# Engineering an antibody Fv against a Shimazuella Hsp20 family protein

Target, the Shimazuella Hsp20 family protein or one domain of it: MKKHNFSQVHELAKAFLGEDFFNEMGQISSSPPSEPIADVYHSRNEVIVVINLPGMENIHTVDFQVEDTDLKIKGSFESPYEAYESSLMERKRGVFERTIPLRDKVFQKYSSARYKKGVLELRYRKQPG

Starting Fv (each chain numbered sequentially; H: marks heavy, L: light, and target residues are unprefixed): VH: QVQLVQSGAEVKKPGSSVKVSCKASGGNSNLNNISWVRQAPGQGLEWMGSINLIVEKTNYAQKFQGRVTITADESTSTAYMELSSLRSEDTAVYYCARRGFLMSMHWGQGTLVTVSS VL: DIQMTQSPSSVSASVGDRVTITCRASQGVGSKLNWYQQKPGKAPKLLIYAASKLQSGVPSRFSGSGSGTDFTLTISSLQPEDFATYYCQQRLKGYTFGQGTKVEIK

Predicted starting complex, target first:
């Protein structure tokens, strides 16, 4: 499977070394980004994680936990359209598990979590030190 | 490992209200989605309602609409269920249940509420 | 609310028996169906989620099947610790339970 944000390096490796499909990712372009894609922002006291999770009918099926300075997120993109014939399939689907680096140590318990317009926002307080 | 600890047993008179608490503790003690389920003596499980803190939605079973109020306080990691206008048939064990990652669910120990004159 | 009807209400069985419990929803719920086990005085325990997926730590003798309105829980070879009451629960709209099926020692 092609995955991760291996932009230009992945394409160059394919060009020079031939196609290595060991991961069976199947794209000639750069490596796919890690899913779900996310941004991490920092303030003095908080780490803010903004995660693209479009179309989650039930957001509680997604789970996340802090381990050291990383946020692990697990879940599944679901599609209710399996009964229909498709002619184009570009949306993300299936199970995901990603580790998002936070840079700072935070408390396990988020100070807030909100899901709006396909975006999950998590706010964590930084630990002293 | 998350644990849900509920408030203690209560004896109530008909017509009164009861408020049961459910506190999450341990590592990932955020509430996320808390459901309340009751079980009368010798009877099956009955879903009462749920609160989803992430999408800010509360959903009640039709049978309890108007009598049940489910709330939560994330700062204390505590959810509450209040049932009003109690009657003898509300005698039951009341459970809270937390929806975790896709494959996990945690239950509180249950709270016996007895409604008698 | 979506109504869930379990069958049978009780089963008298011996260790080693195959036990089958069915659950019918009043309207289609896709695969959004859980099965729970409950022993006296204890909170329920999730066995099967998404109709057929085995919860971590649950023995492989438990299996679930079905979609839409008709679902089945199967215990392939009943063990002494499996004597309990079993509940289905739909999770499409609300989280309503079936009335339960008690599995008892013959």

All structures here are predicted, and every outcome is computed from them rather than measured.

## H:F101W + L:K32R

H:Phe101 in CDR-H3 packs against Asp63 and Lys74, while L:Lys32 in CDR-L1 grazes Glu57 and Glu78. Predicted affinity rises, and this variant becomes the parent sequence. The larger tryptophan also reaches Phe64, Gln65, Lys72 and Ile73, and the arginine forms a salt bridge with Glu78. Either could explain the gain.

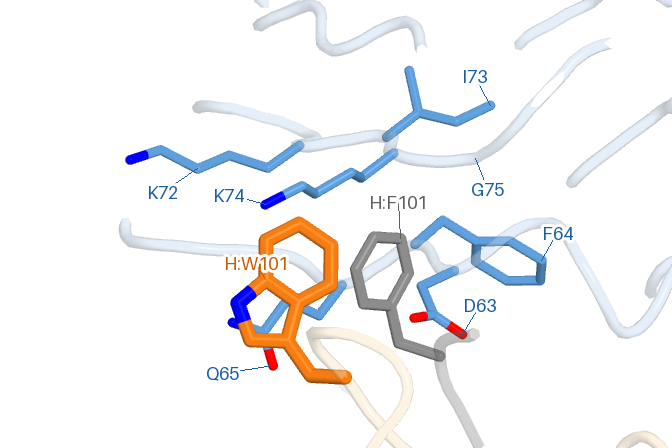
H:F101W beside Asp63, Phe64, Gln65 and Lys72 to Gly75, with the old side chain gray, the new one orange and the target blue. Dashes in these pictures mark polar contacts in a single prediction; the discussion ignores those that don't recur across predictions.

## H:N32R

H:Asn32 in CDR-H1 packs on Tyr110 and hydrogen-bonds to it. The variant ranks better, so the mutation is kept. Arginine still touches Tyr110 but also packs on Phe64 and bonds to its backbone. Its length probably helps by spanning a target loop and a strand.

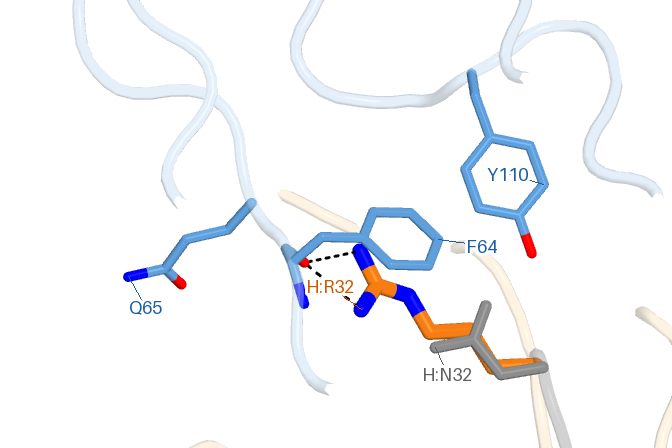
H:N32R with Phe64, Gln65 and Tyr110.

## H:N30V + H:R99V

H:Asn30 lies against Lys109 and Tyr110, bonding to the latter's backbone. H:Arg99 pairs with Asp63 and bonds to the backbones of His60 and Val62. Predicted affinity falls sharply, and the parent sequence stands. The model cannot place this variant reliably, so its contacts offer no explanation.

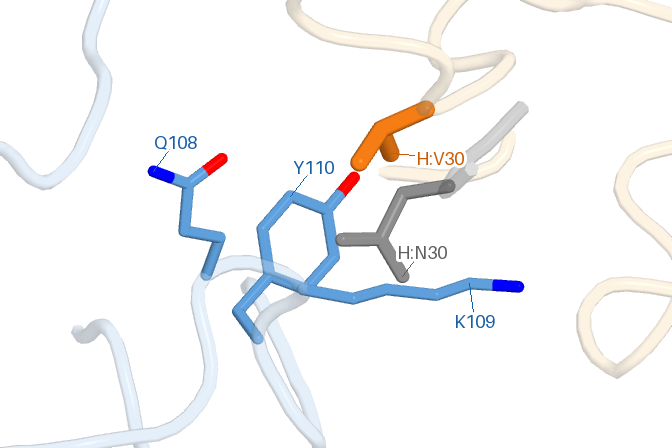
H:N30V near Gln108, Lys109 and Tyr110.

## H:W101F

This reversion replaces the tryptophan covering Asp63, Phe64, Gln65, Lys72 and Lys74. The ranking is essentially unchanged, and tryptophan stays. Phenylalanine retains all these contacts except Lys72. Either ring seems sufficient, which hints that L:K32R contributed to the first gain.

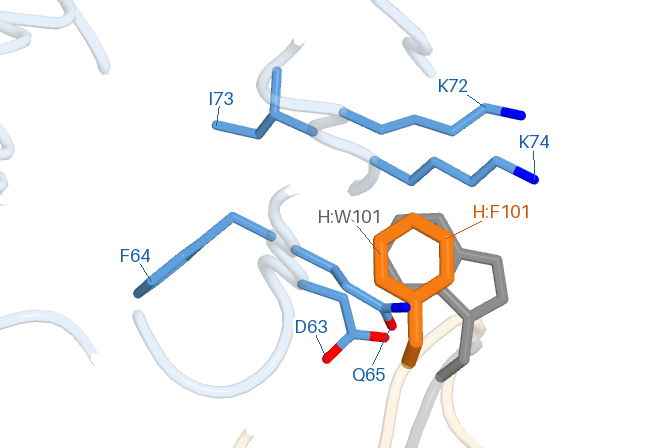
H:W101F against Asp63 to Gln65 and Lys72 to Lys74.

## H:I54Q + L:Y95E

H:Ile54 in CDR-H2 packs on Phe64, Ala113 and Arg114, and its backbone pairs with that of Tyr115. L:Tyr95 in CDR-L3 hydrogen-bonds to His60. The variant ranks worse and is dropped. Glutamine keeps the backbone bond but packs only on Ala113, while the glutamate finds no lasting partner. A polar amide may suit this largely hydrophobic patch poorly, although the new charge could also be responsible.

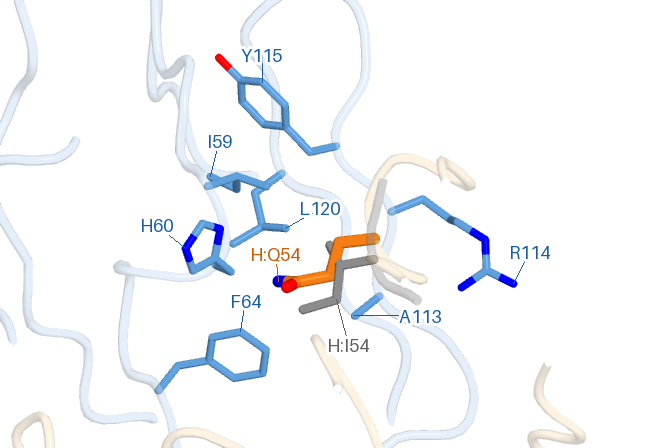
H:I54Q amid Ile59, Phe64, Ala113, Arg114 and Tyr115.

## H:R99S + H:M103D + L:L92V

H:Arg99 contacts the stretch from His60 to Asp63. H:Met103 and L:Leu92 make backbone hydrogen bonds to Asp63 and Asn58, respectively. Predicted affinity rises, and all three mutations carry forward. Yet the serine and aspartate only brush the target, and the valine has no steady contact. Instead, H:Arg32 takes up the salt bridge with Asp63, and H:Asn28 bonds to the Phe64 backbone. Removing bulky side chains may let the loops settle differently.

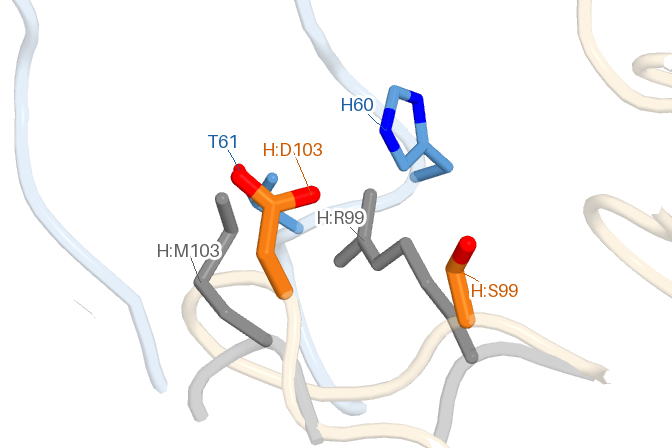
H:R99S and H:M103D near His60 and Thr61, with the old binder superimposed on the new pose.

## H:N33I + L:S31K

H:Asn33 packs on His60 and hydrogen-bonds to it, whereas L:Ser31 has no regular partner. This pair ranks worse, leaving the parent sequence in place. Isoleucine keeps the packing but cannot form the bond, and the lysine engages nothing consistently. H:Asn52 also loses its bond to His60, while H:Asp103 gains one. A disturbed polar network around the histidine is a plausible cause.

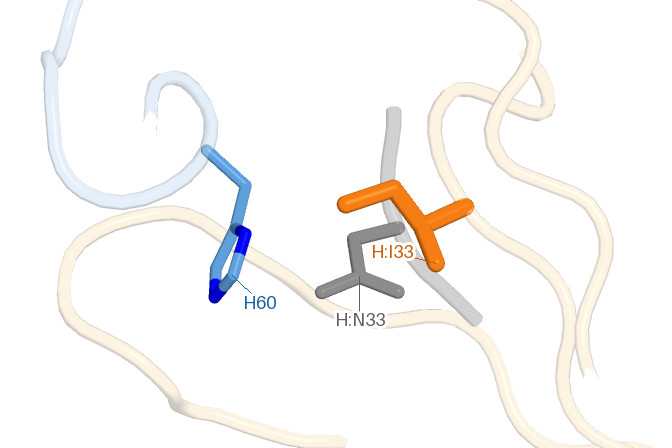
H:N33I next to His60.

## H:I54M + H:G100P

H:Ile54 now packs on Ile59 and on Ala113 through Tyr115, while H:Gly100 skims His60 and Thr61. Predicted affinity falls, so neither mutation is retained. Methionine trades packing on Arg114 and Tyr115 for His60 and Phe64, and proline grazes Asp63. The neighboring H:Trp101 loses Lys74, suggesting that proline may constrain CDR-H3 unfavorably.

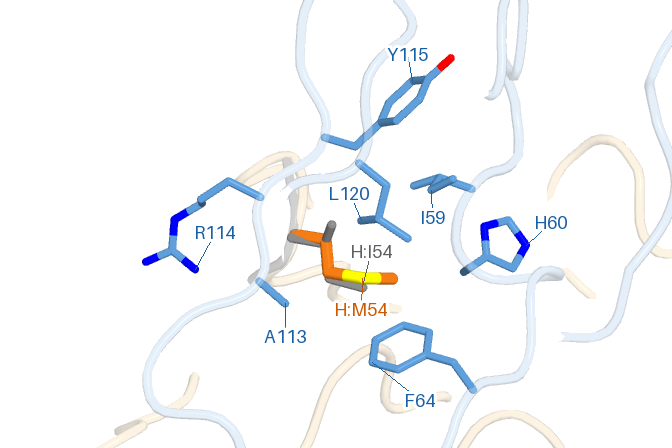
H:I54M among Ile59, His60, Phe64 and Ala113 to Tyr115.

## H:D103N + L:R91Y

Both H:Asp103 and L:Arg91 sit at the fringe of His60, with the aspartate also near Thr61. The variant ranks better and becomes the parent sequence. Asparagine hydrogen-bonds to His60 and packs on Thr61, while tyrosine lightly touches Asn58. Framework residue H:Glu74 gains a salt bridge with Arg114. Neutral side chains may fit better beside this short target helix.

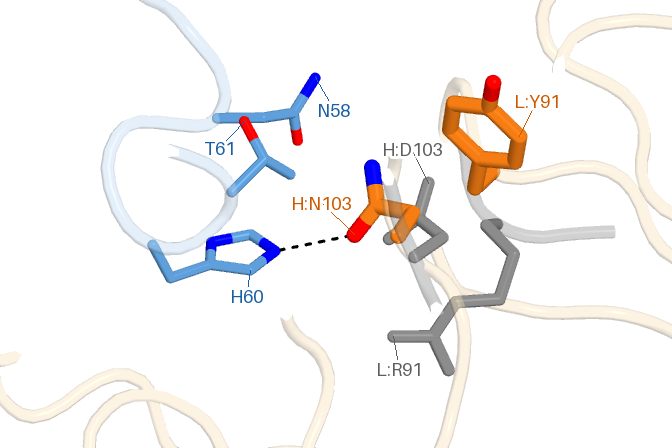
H:D103N and L:R91Y around Asn58, His60 and Thr61.

## H:L31I + L:Y91R

H:Leu31 has no steady target contact, and L:Tyr91 only skirts Asn58. Predicted affinity falls, and the variant is discarded. Isoleucine likewise stays clear of the target. The restored arginine bonds to Asn58 and His60, but H:Asn52 and H:Ile54 lose their contacts with His60. Arginine may compete for the histidine, though an indirect effect of H:L31I remains possible.

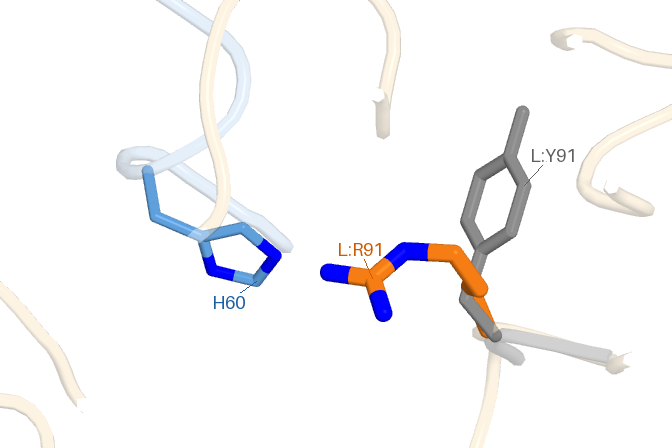
L:Y91R beside His60.

## H:L53P + H:I54L

H:Leu53 brushes Ala113 and Arg114, while H:Ile54 packs on both, along with Ile59, His60 and Tyr115. The result ranks worse and is set aside. Proline loses touch with the target, and leucine gives up packing on Arg114 and Tyr115. H:Glu56 and H:Glu74 also lose contacts with Arg114, perhaps because proline distorts CDR-H2.

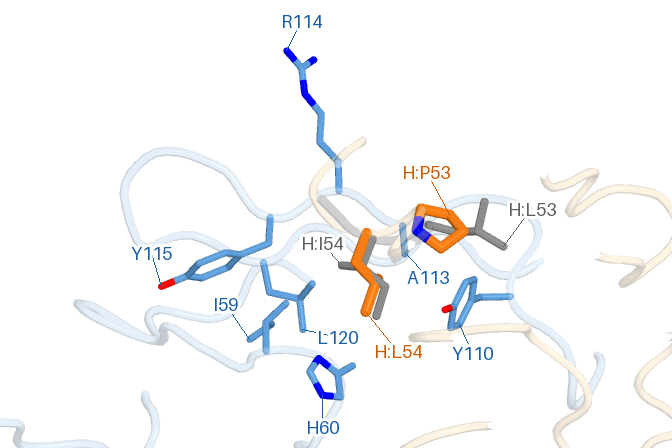
H:L53P and H:I54L near Ile59, His60 and Ala113 to Tyr115.

## H:I54L + L:Y95I

The same H:Ile54 mutation now accompanies replacement of L:Tyr95, which hydrogen-bonds to His60. Predicted affinity rises, and both mutations join the parent sequence. Leucine packs on Ile59 and Ala113 and preserves the Tyr115 backbone bond, while L:Ile95 makes no persistent contact. Elsewhere, H:Arg32 regains Tyr110 and H:Leu102 pairs with the Thr61 backbone, so the benefit may be indirect. Leucine is evidently tolerated, which points to proline as the previous variant's likely problem.

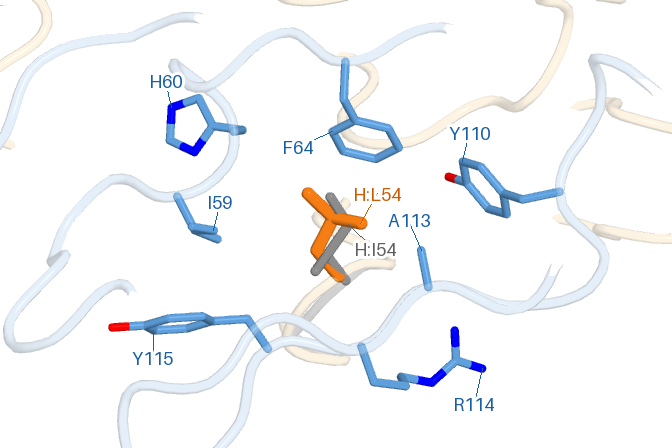
H:I54L with Ile59, His60, Phe64 and Ala113 to Tyr115.

## H:N30W + H:N52Y + H:L102Y

The three original residues hydrogen-bond to the Tyr110 backbone, His60 and the Thr61 backbone, respectively. The variant ranks far worse and is not kept. All three bonds disappear: tryptophan packs along Gln108 to Tyr110, H:Tyr52 rests on His60, and H:Tyr102 makes only glancing contacts. The rings may crowd the interface, but their individual effects cannot be separated.

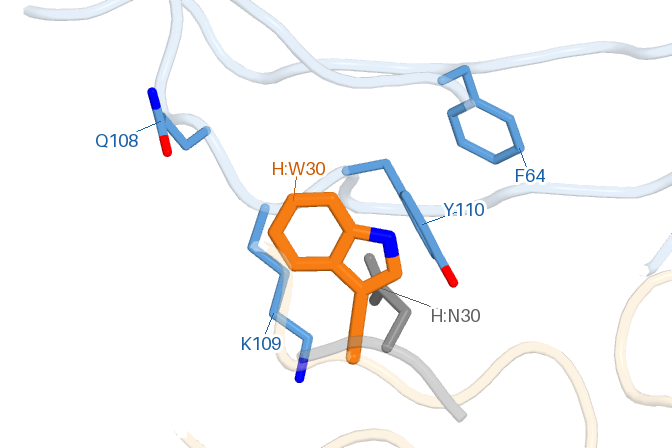
H:N30W by Phe64 and Gln108 to Tyr110, with the old binder superimposed on the new pose.

## H:N30G

H:Asn30, still against Lys109 and bonded to the Tyr110 backbone, loses its side chain. Predicted affinity holds about level, and the parent sequence is retained. Glycine hardly reaches either residue, but H:Leu31 bonds to Tyr110 and H:Asn28 picks up Gln65 and the Val66 backbone, apparently compensating. Losing this asparagine is therefore unlikely, by itself, to explain the earlier steep falls.

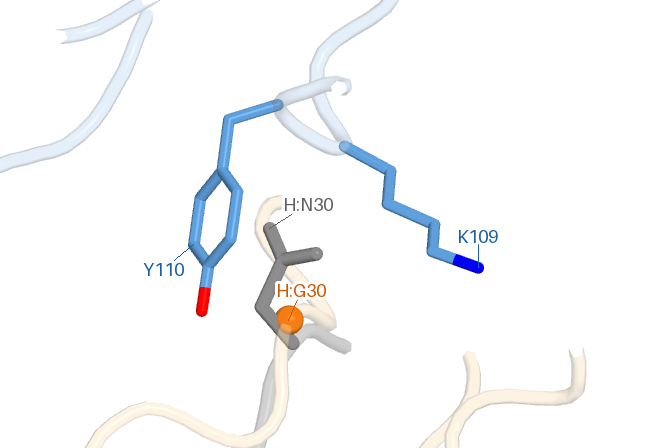
H:N30G facing Lys109 and Tyr110.

## The resulting Fv and what the target favors

The best design is: VH: QVQLVQSGAEVKKPGSSVKVSCKASGGNSNLRNISWVRQAPGQGLEWMGSINLLVEKTNYAQKFQGRVTITADESTSTAYMELSSLRSEDTAVYYCARSGWLNSMHWGQGTLVTVSS VL: DIQMTQSPSSVSASVGDRVTITCRASQGVGSRLNWYQQKPGKAPKLLIYAASKLQSGVPSRFSGSGSGTDFTLTISSLQPEDFATYYCQQYVKGITFGQGTKVEIK

It ranks far better than the start and has a confidently modelled interface. It carries H:N32R + H:I54L + H:R99S + H:F101W + H:M103N + L:K32R + L:R91Y + L:L92V + L:Y95I.

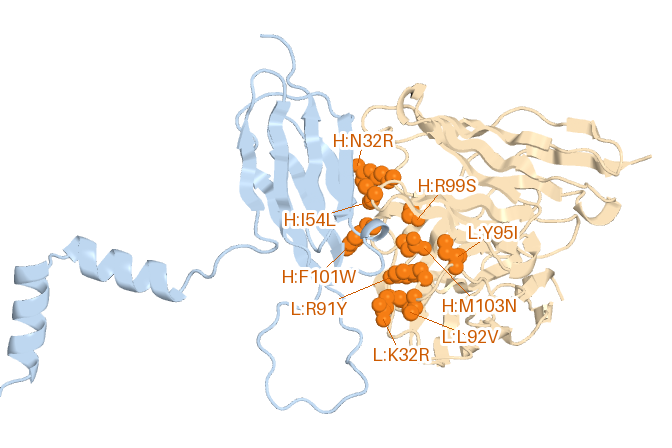
The final complex, with the target pale blue, the binder pale orange and mutated side chains as orange spheres.

The predictions favor an interface carried mainly by the heavy chain. H:Arg32, the only mutation that improves the ranking when tested alone, links Asp63, Phe64 and Tyr110. His60 appears to prefer compact polar neighbors: asparagine at H:33, H:52 and H:103, and serine at H:99.

At H:54, leucine or isoleucine suits Ile59 and Ala113 while the backbone pairs with Tyr115. At H:101, either tryptophan or phenylalanine serves near Lys74. Glutamates at H:56 and H:74 complement Arg114, though neither is varied here. H:30 accepts asparagine or glycine, and tyrosine seems preferable to arginine at L:91.

The predictions argue against proline at H:53 or H:100, glutamine at H:54, isoleucine at H:33, and bulky rings together at H:30, H:52 and H:102. These cautions are tentative, because each comes from a variant with several mutations.